Engineer: An arginine stands out on the target, a DRTGG domain-containing protein from an unclassified Spirochaetota bacterium, beside a hydrophobic patch on its helices. We are fitting a nanobody to that site.

The target sequence is: MKISEAIQILNAEVHNAEKEQLDAEIKTARASDLMSEILASTEVPDMLLTGLTNAQVIRLASIFGIKAITIVRGKEVDPKIFLLAKEEKIVIMTTKYSLFTSCGKLYEKGINGEIINAPKPR

The starting nanobody is: QVQLVESGGGLVQAGGSLRLSCAASGFTSSKTVRYWYRQAPGKEREWVAAILTSDGFTEYADSVKGRFTISRDNAKNTVYLQMNSLKPEDTAVYYCYVRYRGSYWGQGTQVTVSA

Backbone model:
Amino acid sequence: MKISEAIQILNAEVHNAEKEQLDAEIKTARASDLMSEILASTEVPDMLLTGLTNAQVIRLASIFGIKAITIVRGKEVDPKIFLLAKEEKIVIMTTKYSLFTSCGKLYEKGINGEIINAPKPR
Amino acid sequence: QVQLVESGGGLVQAGGSLRLSCAASGFTSSKTVRYWYRQAPGKEREWVAAILTSDGFTEYADSVKGRFTISRDNAKNTVYLQMNSLKPEDTAVYYCYVRYRGSYWGQGTQVTVSA
């Protein structure tokens, strides 16, 4: 699905996104509220859903090549986080839905989860 | 050609300390995540620690919190793992790993903790 479609499904507010970014495709998503779990992941999702609002989440998303971040539960987000996401070319959106509800709405529309594995040697 | 070389492994008695190093070559970016993983005989490889090299943010597996410290020296493109209060359960091959445009592993260094 396109990021623009995910925004509508989640009734989300979009912050500092370019039009070209909204046309990007997402096929996979991951949800986590734990930095350790996000860091330990072997798979790169197209979208991360989280209640975390710190700068480290944005920096990780940039390093991993994650296209979009959804901040759940209507959390207030420091404007500096939106600016950082813009600099890193990551679409950041906010929704009032819970983490579970947001995941459920995307999943029923064809977004896949992945099984989390440790990175494997070549 | 990204390469990672671990060093500093060895045999140590329980309660002792070791410091592992992971020198990287083939990239110079400070926008990476550098990791330590370990694999005990007959077990799956497990995450130990991670550091965001841009700002020094760290995270640890619960099993090593308070005993292990990951650090970086960006000028040397090197990360370290200071392992204190070592236990026999810490016996494993320790691997460094980098997330940078892809996934790259070191060859590993053996750490053996005797009772």
């Amino acid at each position: 699905m396109k990021i623009s479609e995910a925004i509508q499904i989640l009734n989300a507010e979009v912050h500092n996104a370019e039009k070209e970014q909204l046309d990007a495709e997402i096929k996979t998503a991951r949800a986590s509220d734990l930095m350790s779990e996000i860091l330990a992941s072997t798979e790169v999702p197209d979208m991360l859903l989280t209640g975390l609002t710190n700068a480290q989440v944005i920096r990780l998303a940039s390093i991993f090549g994650i296209k979009a971040i959804t901040i759940v539960r209507g959390k207030e987000v420091d404007p500096k986080i939106f600016l950082l996401a813009k600099e890193e070319k990551i679409v950041i959106m906010t929704t009032k839905y819970s983490l579970f509800t947001s995941c459920g709405k995307l999943y029923e529309k064809g977004i896949n989860g992945e099984i989390i594995n440790a990175p494997k040697p070549r | 050609q990204v390469q990672l070389v671990e060093s500093g492994g060895g045999l140590v008695q329980a309660g002792g300390s070791l410091r592992l190093s992971c020198a990287a070559s083939g990239f110079t970016s400070s926008k990476t995540v550098r990791y330590w993983y370990r694999q005990a005989p007959g077990k799956e490889r497990e995450w130990v620690a991670a550091i965001l090299t841009s700002d020094g943010f760290t995270e640890y597996a619960d099993s090593v919190k308070g005993r292990f410290t990951i650090s970086r020296d960006n000028a040397k493109n090197t990360v370290y793992l200071q392992m204190n209060s070592l236990k026999p359960e810490d016996t494993a091959v320790y691997y460094c790993y980098v997330r940078y445009r892809g996934s790259y592993w070191g060859q590993g260094t053996q750490v053996t903790v005797s009772a």

Analyst: That is the target's Arg59, near its Met35, Leu39, Leu60, Ile63 and Phe64. Every structure and binding outcome here is a computer prediction, not a measurement. Numbering is sequential along each chain, with no antibody scheme. Substituted residues are the binder's, and their contact partners are the target's.

Engineer: Take isoleucine in place of Val33, a CDR1 residue touching Ile63, and tyrosine in place of Phe57, which meets Met35 and Gln56 from CDR2. Could they weaken the interaction?

Analyst: Unlikely; they should strengthen it, and both carry forward. Ile33 also reaches Leu39, Leu60 and Phe64, while Tyr57 keeps the old partners. The longer side chain may fill the patch better, though neither substitution is tested alone.

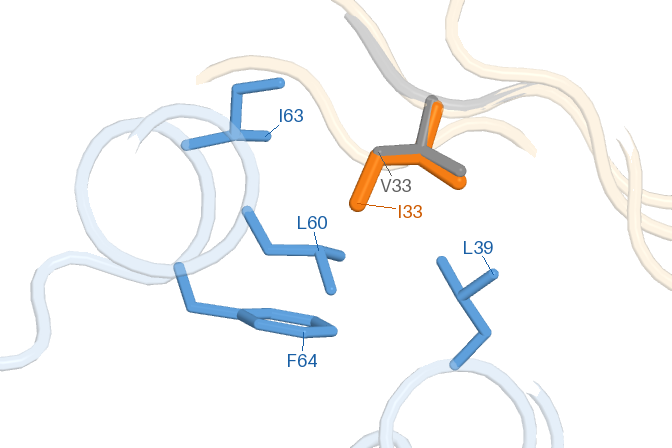
Isoleucine in place of Val33 near target Leu39, Leu60, Ile63 and Phe64, with the old side chain gray, the new one orange and the target blue. Only one of the repeated predictions is pictured each time, with dashes for its possible hydrogen bonds; only those that persist from model to model count as bonds in the text.

Engineer: Suppose the best design so far acquires leucine in place of Lys31, which forms a salt bridge with Glu88, and phenylalanine in place of Thr32, which grazes Ile63. Which way does binding move?

Analyst: Most likely sharply downward. No reliable bound structure emerges. Leucine cannot form the salt bridge, which may contribute.

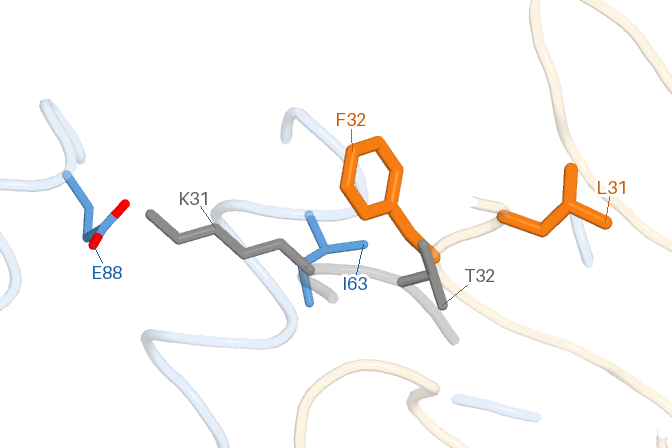
Leucine in place of Lys31 and phenylalanine in place of Thr32, with target Ile63 and Glu88.

Engineer: I only have budget for improvements. Does isoleucine in place of Leu52, which touches Leu39 and Gln56 from CDR2, qualify alongside histidine in place of Tyr57, next to Met35 and Gln56?

Analyst: It doesn't; predicted binding drops. Both new residues retain only Gln56, so the loop probably covers less hydrophobic surface.

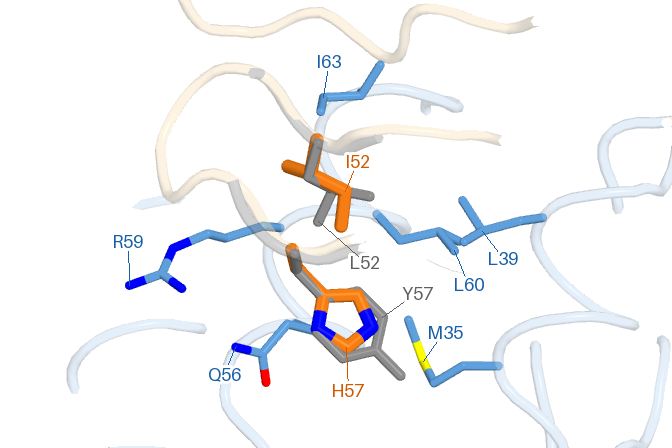
Isoleucine in place of Leu52 and histidine in place of Tyr57, near target Met35, Leu39 and Gln56.

Engineer: Consider arginine in place of Lys31, Glu88's partner, and leucine in place of Asp55, which hydrogen-bonds to Gln56 and pairs with Arg59. Could binding weaken?

Analyst: Yes, it likely weakens greatly. Arg31 keeps Glu88 and bonds to Ser62, but sits near the positive Arg59, which Leu55 merely rests against. Adding a like charge while removing the countercharge plausibly hurts.

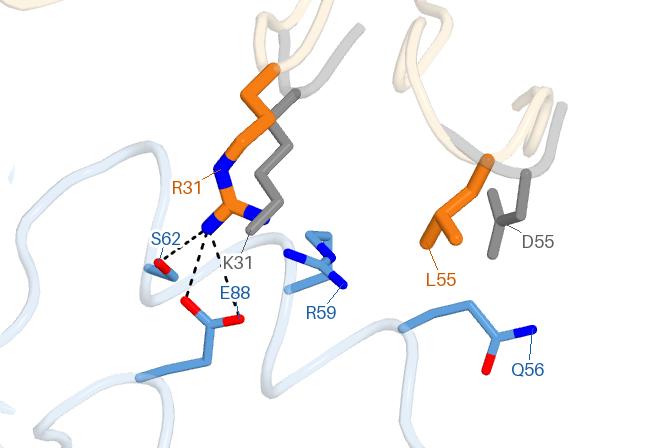
Arginine in place of Lys31 and leucine in place of Asp55, with target Gln56, Arg59, Ser62 and Glu88.

Engineer: Imagine valine in place of Ile33, on the hydrophobic patch, and phenylalanine in place of Tyr57, by Met35 and Gln56. Add serine in place of both Thr32, which skims Ile63, and CDR3's Tyr100, which has no stable partner. Where does binding go?

Analyst: Probably nowhere, so this candidate is set aside. Val33 retreats to Ile63, and binder Leu52 trades Leu39 for Leu60. Undoing the earlier pair costs little here; the serines may compensate, but the contacts don't show how.

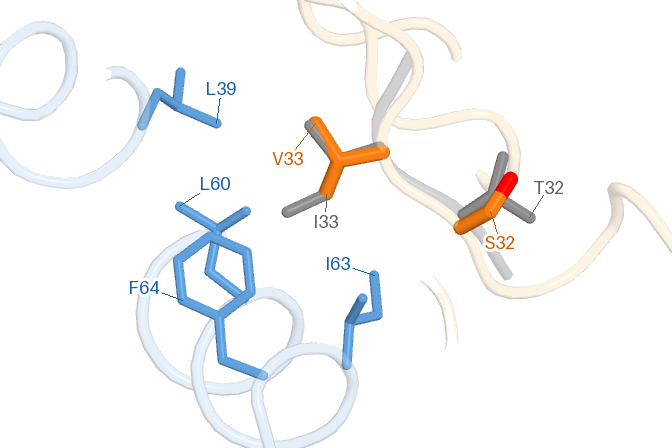
Valine in place of Ile33 and serine in place of Thr32, with target Leu39, Leu60, Ile63 and Phe64.

Engineer: Take tyrosine in place of Leu52, against Leu39 and Gln56, and isoleucine in place of Ser54, which brushes Arg59. Add asparagine in place of Thr32, just reaching Ile63, and serine in place of the unengaged Tyr100. Worth the budget?

Analyst: Yes; predicted binding rises, and all four carry forward. Tyr52 spans Met35, Leu39, Gln56 and Arg59 and hydrogen-bonds to Gln56's backbone, while the other three make only glancing contact. Binder Arg45 also engages Pro119 and Lys120 in the target's tail. The ring and its hydroxyl are a plausible cause, though not isolated.

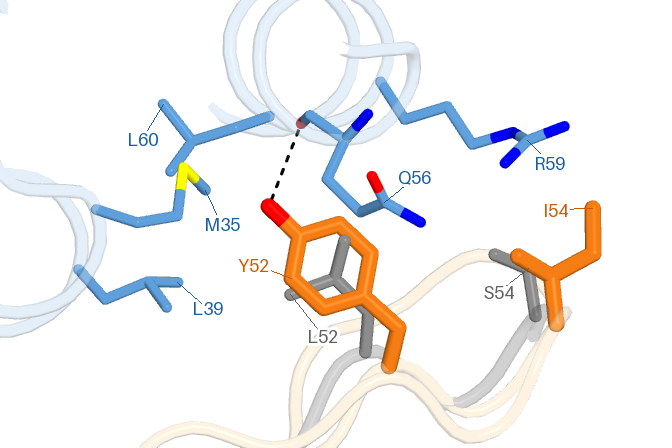
Tyrosine in place of Leu52 and isoleucine in place of Ser54, near target Met35, Leu39, Gln56 and Arg59.

Engineer: Could tryptophan in place of that Tyr52 weaken things, together with phenylalanine in place of Tyr97, a CDR3 residue lying against Pro119?

Analyst: Yes, a large loss is predicted. Trp52 keeps the backbone bond but trades Arg59 for Leu60. Phe97 and binder Arg45 let go of the tail, and binder Tyr57 leaves Met35. The bigger ring may displace its neighbours.

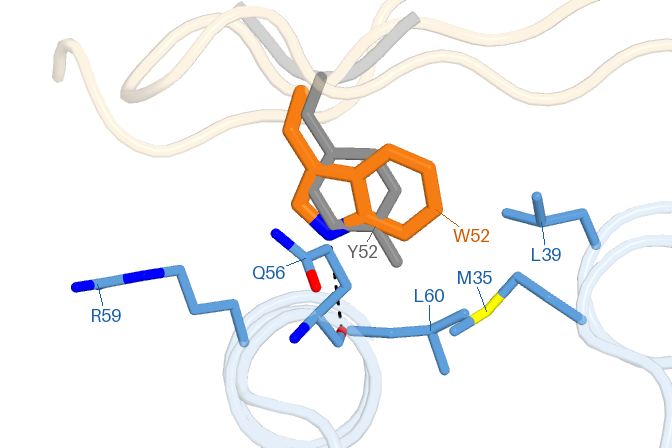
Tryptophan in place of Tyr52, with target Met35, Leu39, Gln56, Arg59 and Leu60.

Engineer: Which direction would binding take with arginine in place of both Lys31, paired with Glu88, and Tyr97, on Pro119?

Analyst: Downward, most likely. Arg31 keeps its salt bridge but again approaches Arg59, suggesting repulsion. Arg97 finds no lasting partner, and other contacts with the tail disappear too.

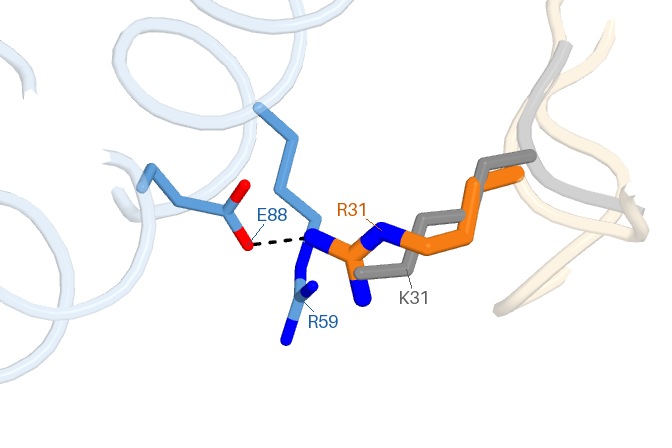
Arginine in place of Lys31, with target Arg59 and Glu88.

Engineer: Take phenylalanine in place of Tyr52, which bonds to Gln56, and valine in place of Ile33, touching Leu39, Leu60 and Ile63. Add tyrosine in place of Asn32 and aspartate in place of Ser100, both at Ile63's fringe. Does that qualify as an improvement?

Analyst: No; computed binding falls steeply. Phe52 gains hydrophobic neighbours but loses Gln56, and Val33 loses Leu60. The missing hydroxyl may matter, though four substitutions blur the cause.

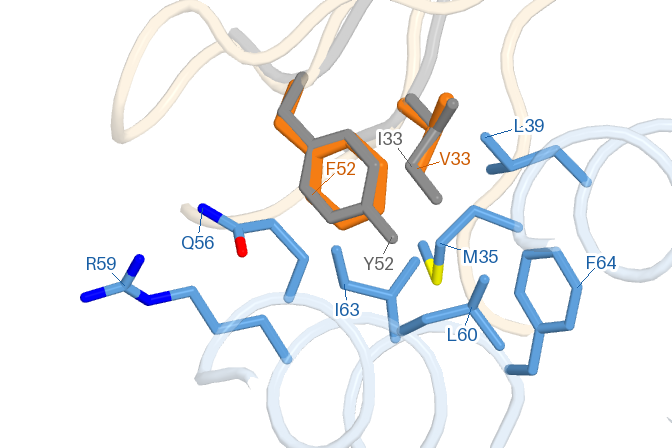
Phenylalanine in place of Tyr52 and valine in place of Ile33, near target Leu39, Gln56, Leu60 and Ile63.

Engineer: Could serine in place of Tyr52 and valine in place of Ile33, both on Leu39, weaken binding? They come with isoleucine in place of Tyr97, on Pro119, and tryptophan in place of Arg101, which grazes Ile63.

Analyst: Yes, probably severely. The complex cannot be modelled with confidence. Shrinking two side chains over the patch may leave it poorly filled.

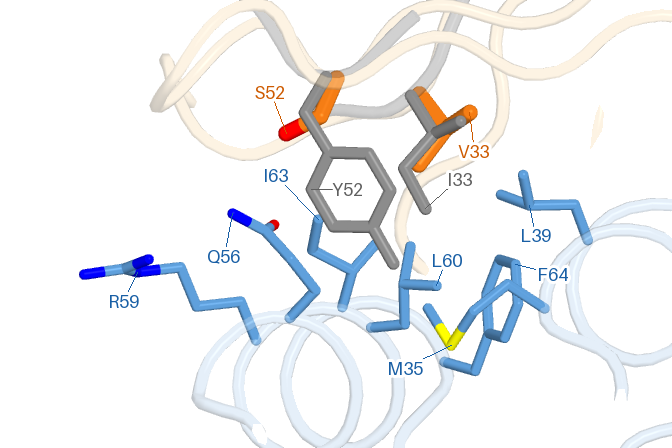
Valine in place of Ile33 and serine in place of Tyr52, near target Leu39, Gln56, Leu60 and Ile63.

Engineer: Suppose we have leucine in place of Tyr35, which bonds to Leu39's backbone, and serine in place of Glu59, against the target's Met35 and Leu39. Add methionine in place of Ser100 and tyrosine in place of Arg101, both skimming Ile63. Up or down?

Analyst: Most likely far down, with no dependable binding position. Serine may be too short to cover what glutamate does, but no single cause can be assigned.

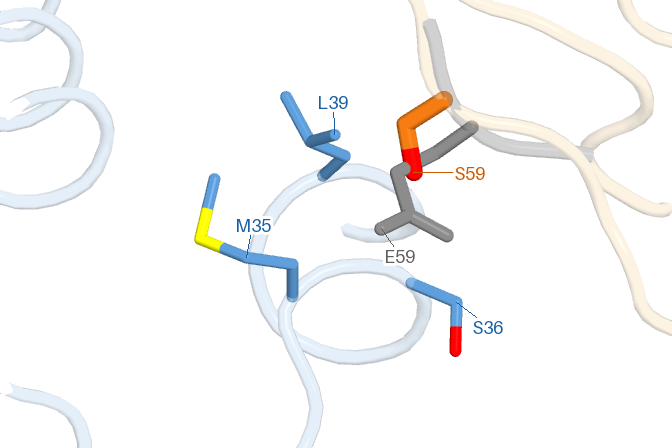
Serine in place of Glu59, with target Met35, Ser36 and Leu39.

Engineer: Should I spend on tryptophan in place of Lys31, paired with Glu88, plus valine in place of Ser100, at Ile63's edge?

Analyst: No; binding is expected to decline. Trp31 lies against Arg59 and Glu88, Val100 stays peripheral, and several tail contacts go. Bulk seems a poor replacement for the charge pair.

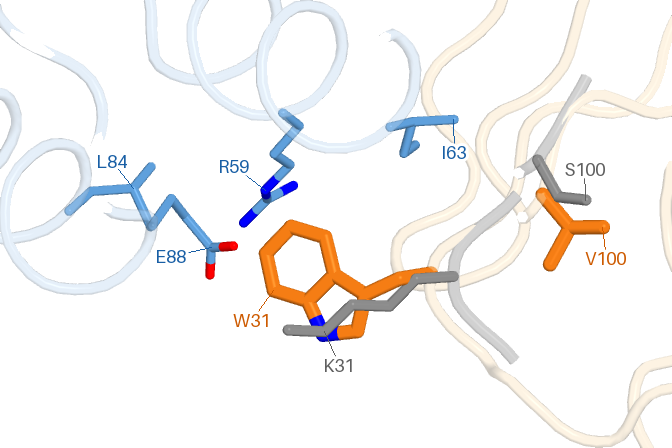
Tryptophan in place of Lys31 and valine in place of Ser100, near target Arg59, Ile63 and Glu88.

Engineer: Might arginine in place of Tyr35, bonded to Leu39, and tryptophan in place of Tyr97, against Pro119, weaken the interaction?

Analyst: Yes, likely by a lot. No trustworthy arrangement appears. A charge beside the hydrophobic patch could be costly, as could the larger ring.

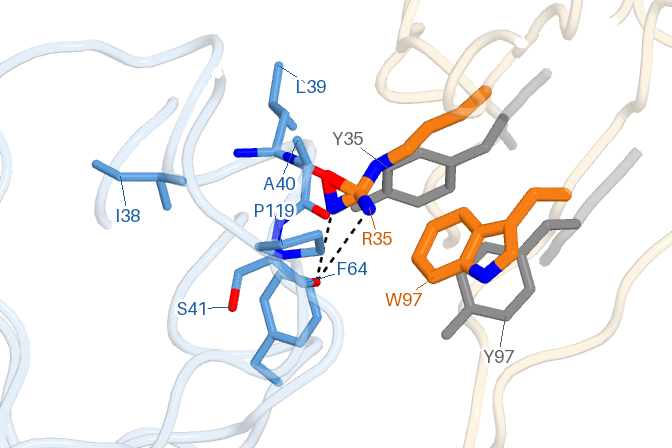
Arginine in place of Tyr35 and tryptophan in place of Tyr97, near target Leu39, Phe64 and Pro119.

Engineer: Picture methionine in place of both Ala50, on Leu39, and Arg99, on Ile63 and Phe64. Add leucine in place of Tyr52 and histidine in place of Tyr57, which both touch Met35 and Gln56. Which way?

Analyst: Steeply downward, the prediction says, and the binder's placement is uncertain. Losing both CDR2 tyrosines may contribute, and methionine may crowd alanine's small space.

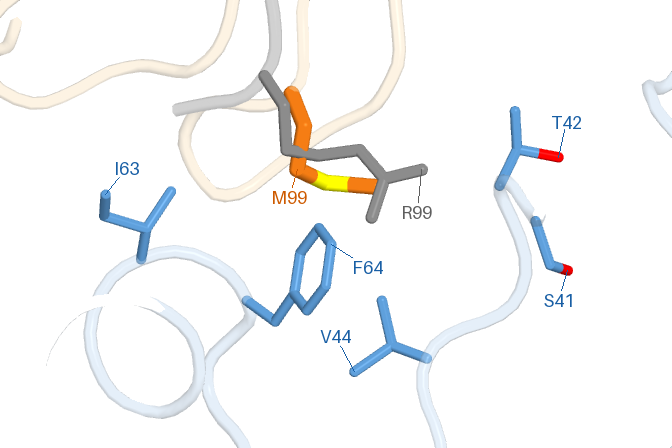
Methionine in place of Arg99, near target Val44, Ile63 and Phe64.

Engineer: Does arginine in place of Asp55, partner to Gln56 and Arg59, earn its cost alongside asparagine in place of Glu59, on Met35 and Leu39?

Analyst: It doesn't; predicted binding plunges, with no credible complex. Reversing the charge facing the target's Arg59 probably turns attraction into repulsion.

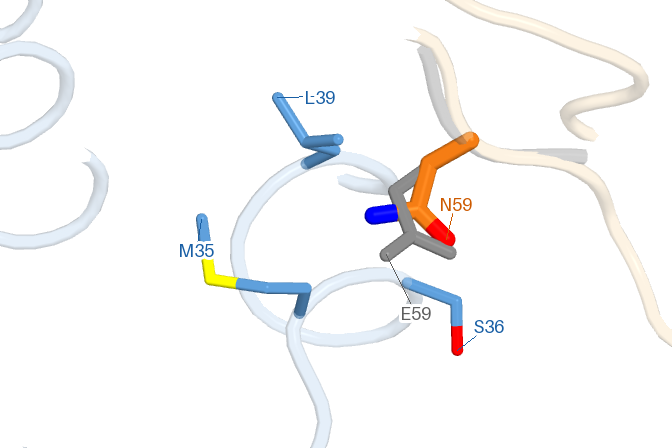
Asparagine in place of Glu59, with target Met35, Ser36 and Leu39.

Engineer: Could binding suffer from glutamine in place of Tyr52, which spans Met35, Leu39, Gln56 and Arg59, with tryptophan in place of Ser100, brushing Ile63?

Analyst: Yes, likely badly. Gln52 keeps the Gln56 backbone bond but loses the other partners, and Trp100 finds none. The hydrogen bond alone seems insufficient without the ring.

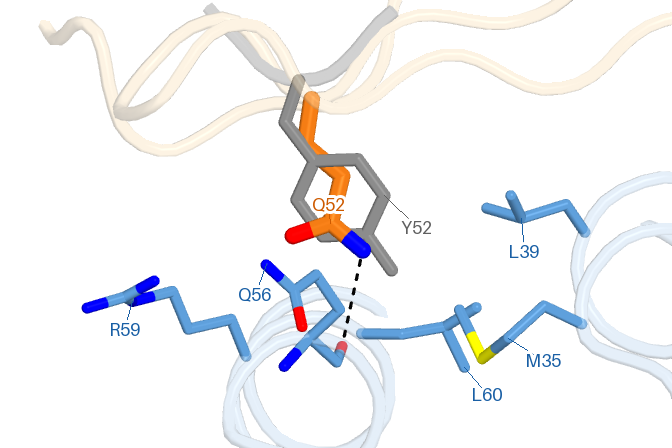
Glutamine in place of Tyr52, near target Met35, Leu39, Gln56 and Arg59.

Engineer: Suppose we have alanine in place of Lys31 and glycine in place of Asp55, the salt-bridge partners of Glu88 and Arg59. Add proline in place of Glu59, on Met35 and Leu39, and isoleucine in place of Arg99, on Ile63 and Phe64. Where does binding head?

Analyst: Most likely far lower; no convincing fit is found. Neither salt bridge can form, and proline may distort the binder's strand.

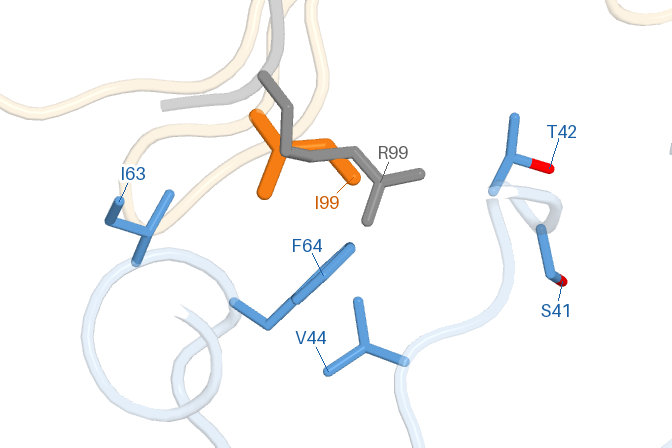
Isoleucine in place of Arg99, near target Val44, Ile63 and Phe64.

Engineer: Is glutamine in place of Arg99, against Ile63 and Phe64, worth funding with asparagine in place of Arg101, which skims Ile63?

Analyst: No; predicted binding is about flat, so the best design so far stands. Gln99 keeps both partners, suggesting that the chain matters more than the charge. Asn101 is unengaged, and several tail contacts vanish without evident cost.

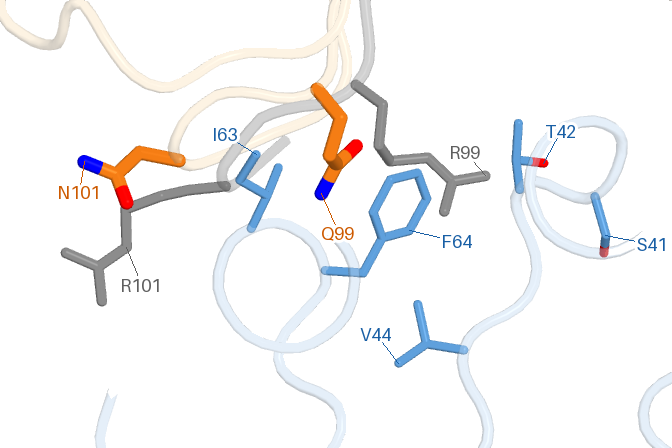
Glutamine in place of Arg99 and asparagine in place of Arg101, near target Ile63 and Phe64.

Engineer: Could methionine in place of Tyr35, bonded to Leu39's backbone, and glutamate in place of Tyr97, on Pro119, weaken the interaction?

Analyst: Unlikely; they should strengthen it, and both are kept. The binder's Met35 gives up the bond and meets Phe64, while its Trp47 gains Leu39. Glu97 has no steady partner, and binder Trp105 releases Lys120. Flexible methionine may suit the patch, but the contacts don't fully explain the gain.

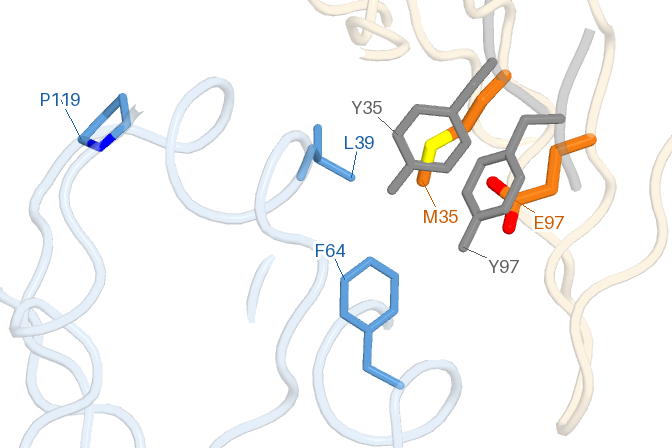
Methionine in place of Tyr35 and glutamate in place of Tyr97, with target Leu39, Phe64 and Pro119.

Engineer: Which design is best overall?

Analyst: That last candidate, which has a confidently modelled interface and is predicted to bind far better than the start.

Its sequence is: QVQLVESGGGLVQAGGSLRLSCAASGFTSSKNIRMWYRQAPGKEREWVAAIYTIDGYTEYADSVKGRFTISRDNAKNTVYLQMNSLKPEDTAVYYCEVRSRGSYWGQGTQVTVSA

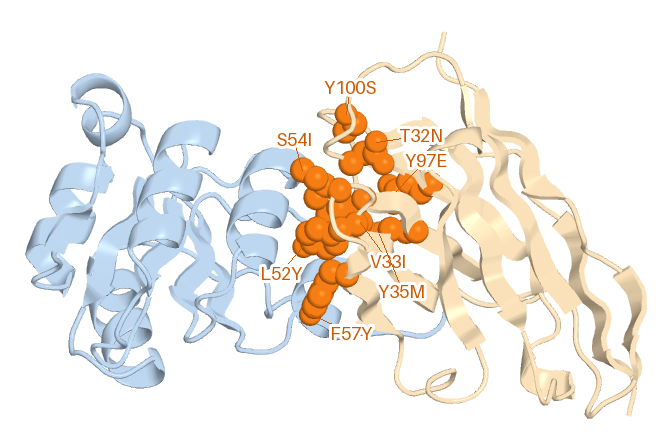
The final complex, with the target pale blue, the binder pale orange and side chains that differ from the start as orange spheres.

Engineer: So what does this target want from a binder?

Analyst: The predictions favor covering the target's Leu39, Ile63 and Phe64 with the binder's hydrophobic Ile33, Met35, Trp47 and small Ala50, plus a long side chain at 99, charged or not. At binder position 52 they favor tyrosine, combining a ring with a bond to Gln56's backbone. Binder Tyr57 and Glu59 cover the target's Met35. At the rim, they favor binder Lys31 opposite Glu88, and Asp55 near Gln56 and Arg59. Contacts with the target's tail appear dispensable.

They argue against adding positive charge near the target's Arg59, giving up Lys31 or Asp55, or replacing Tyr52. Since every substitution comes with others, each preference remains an inference.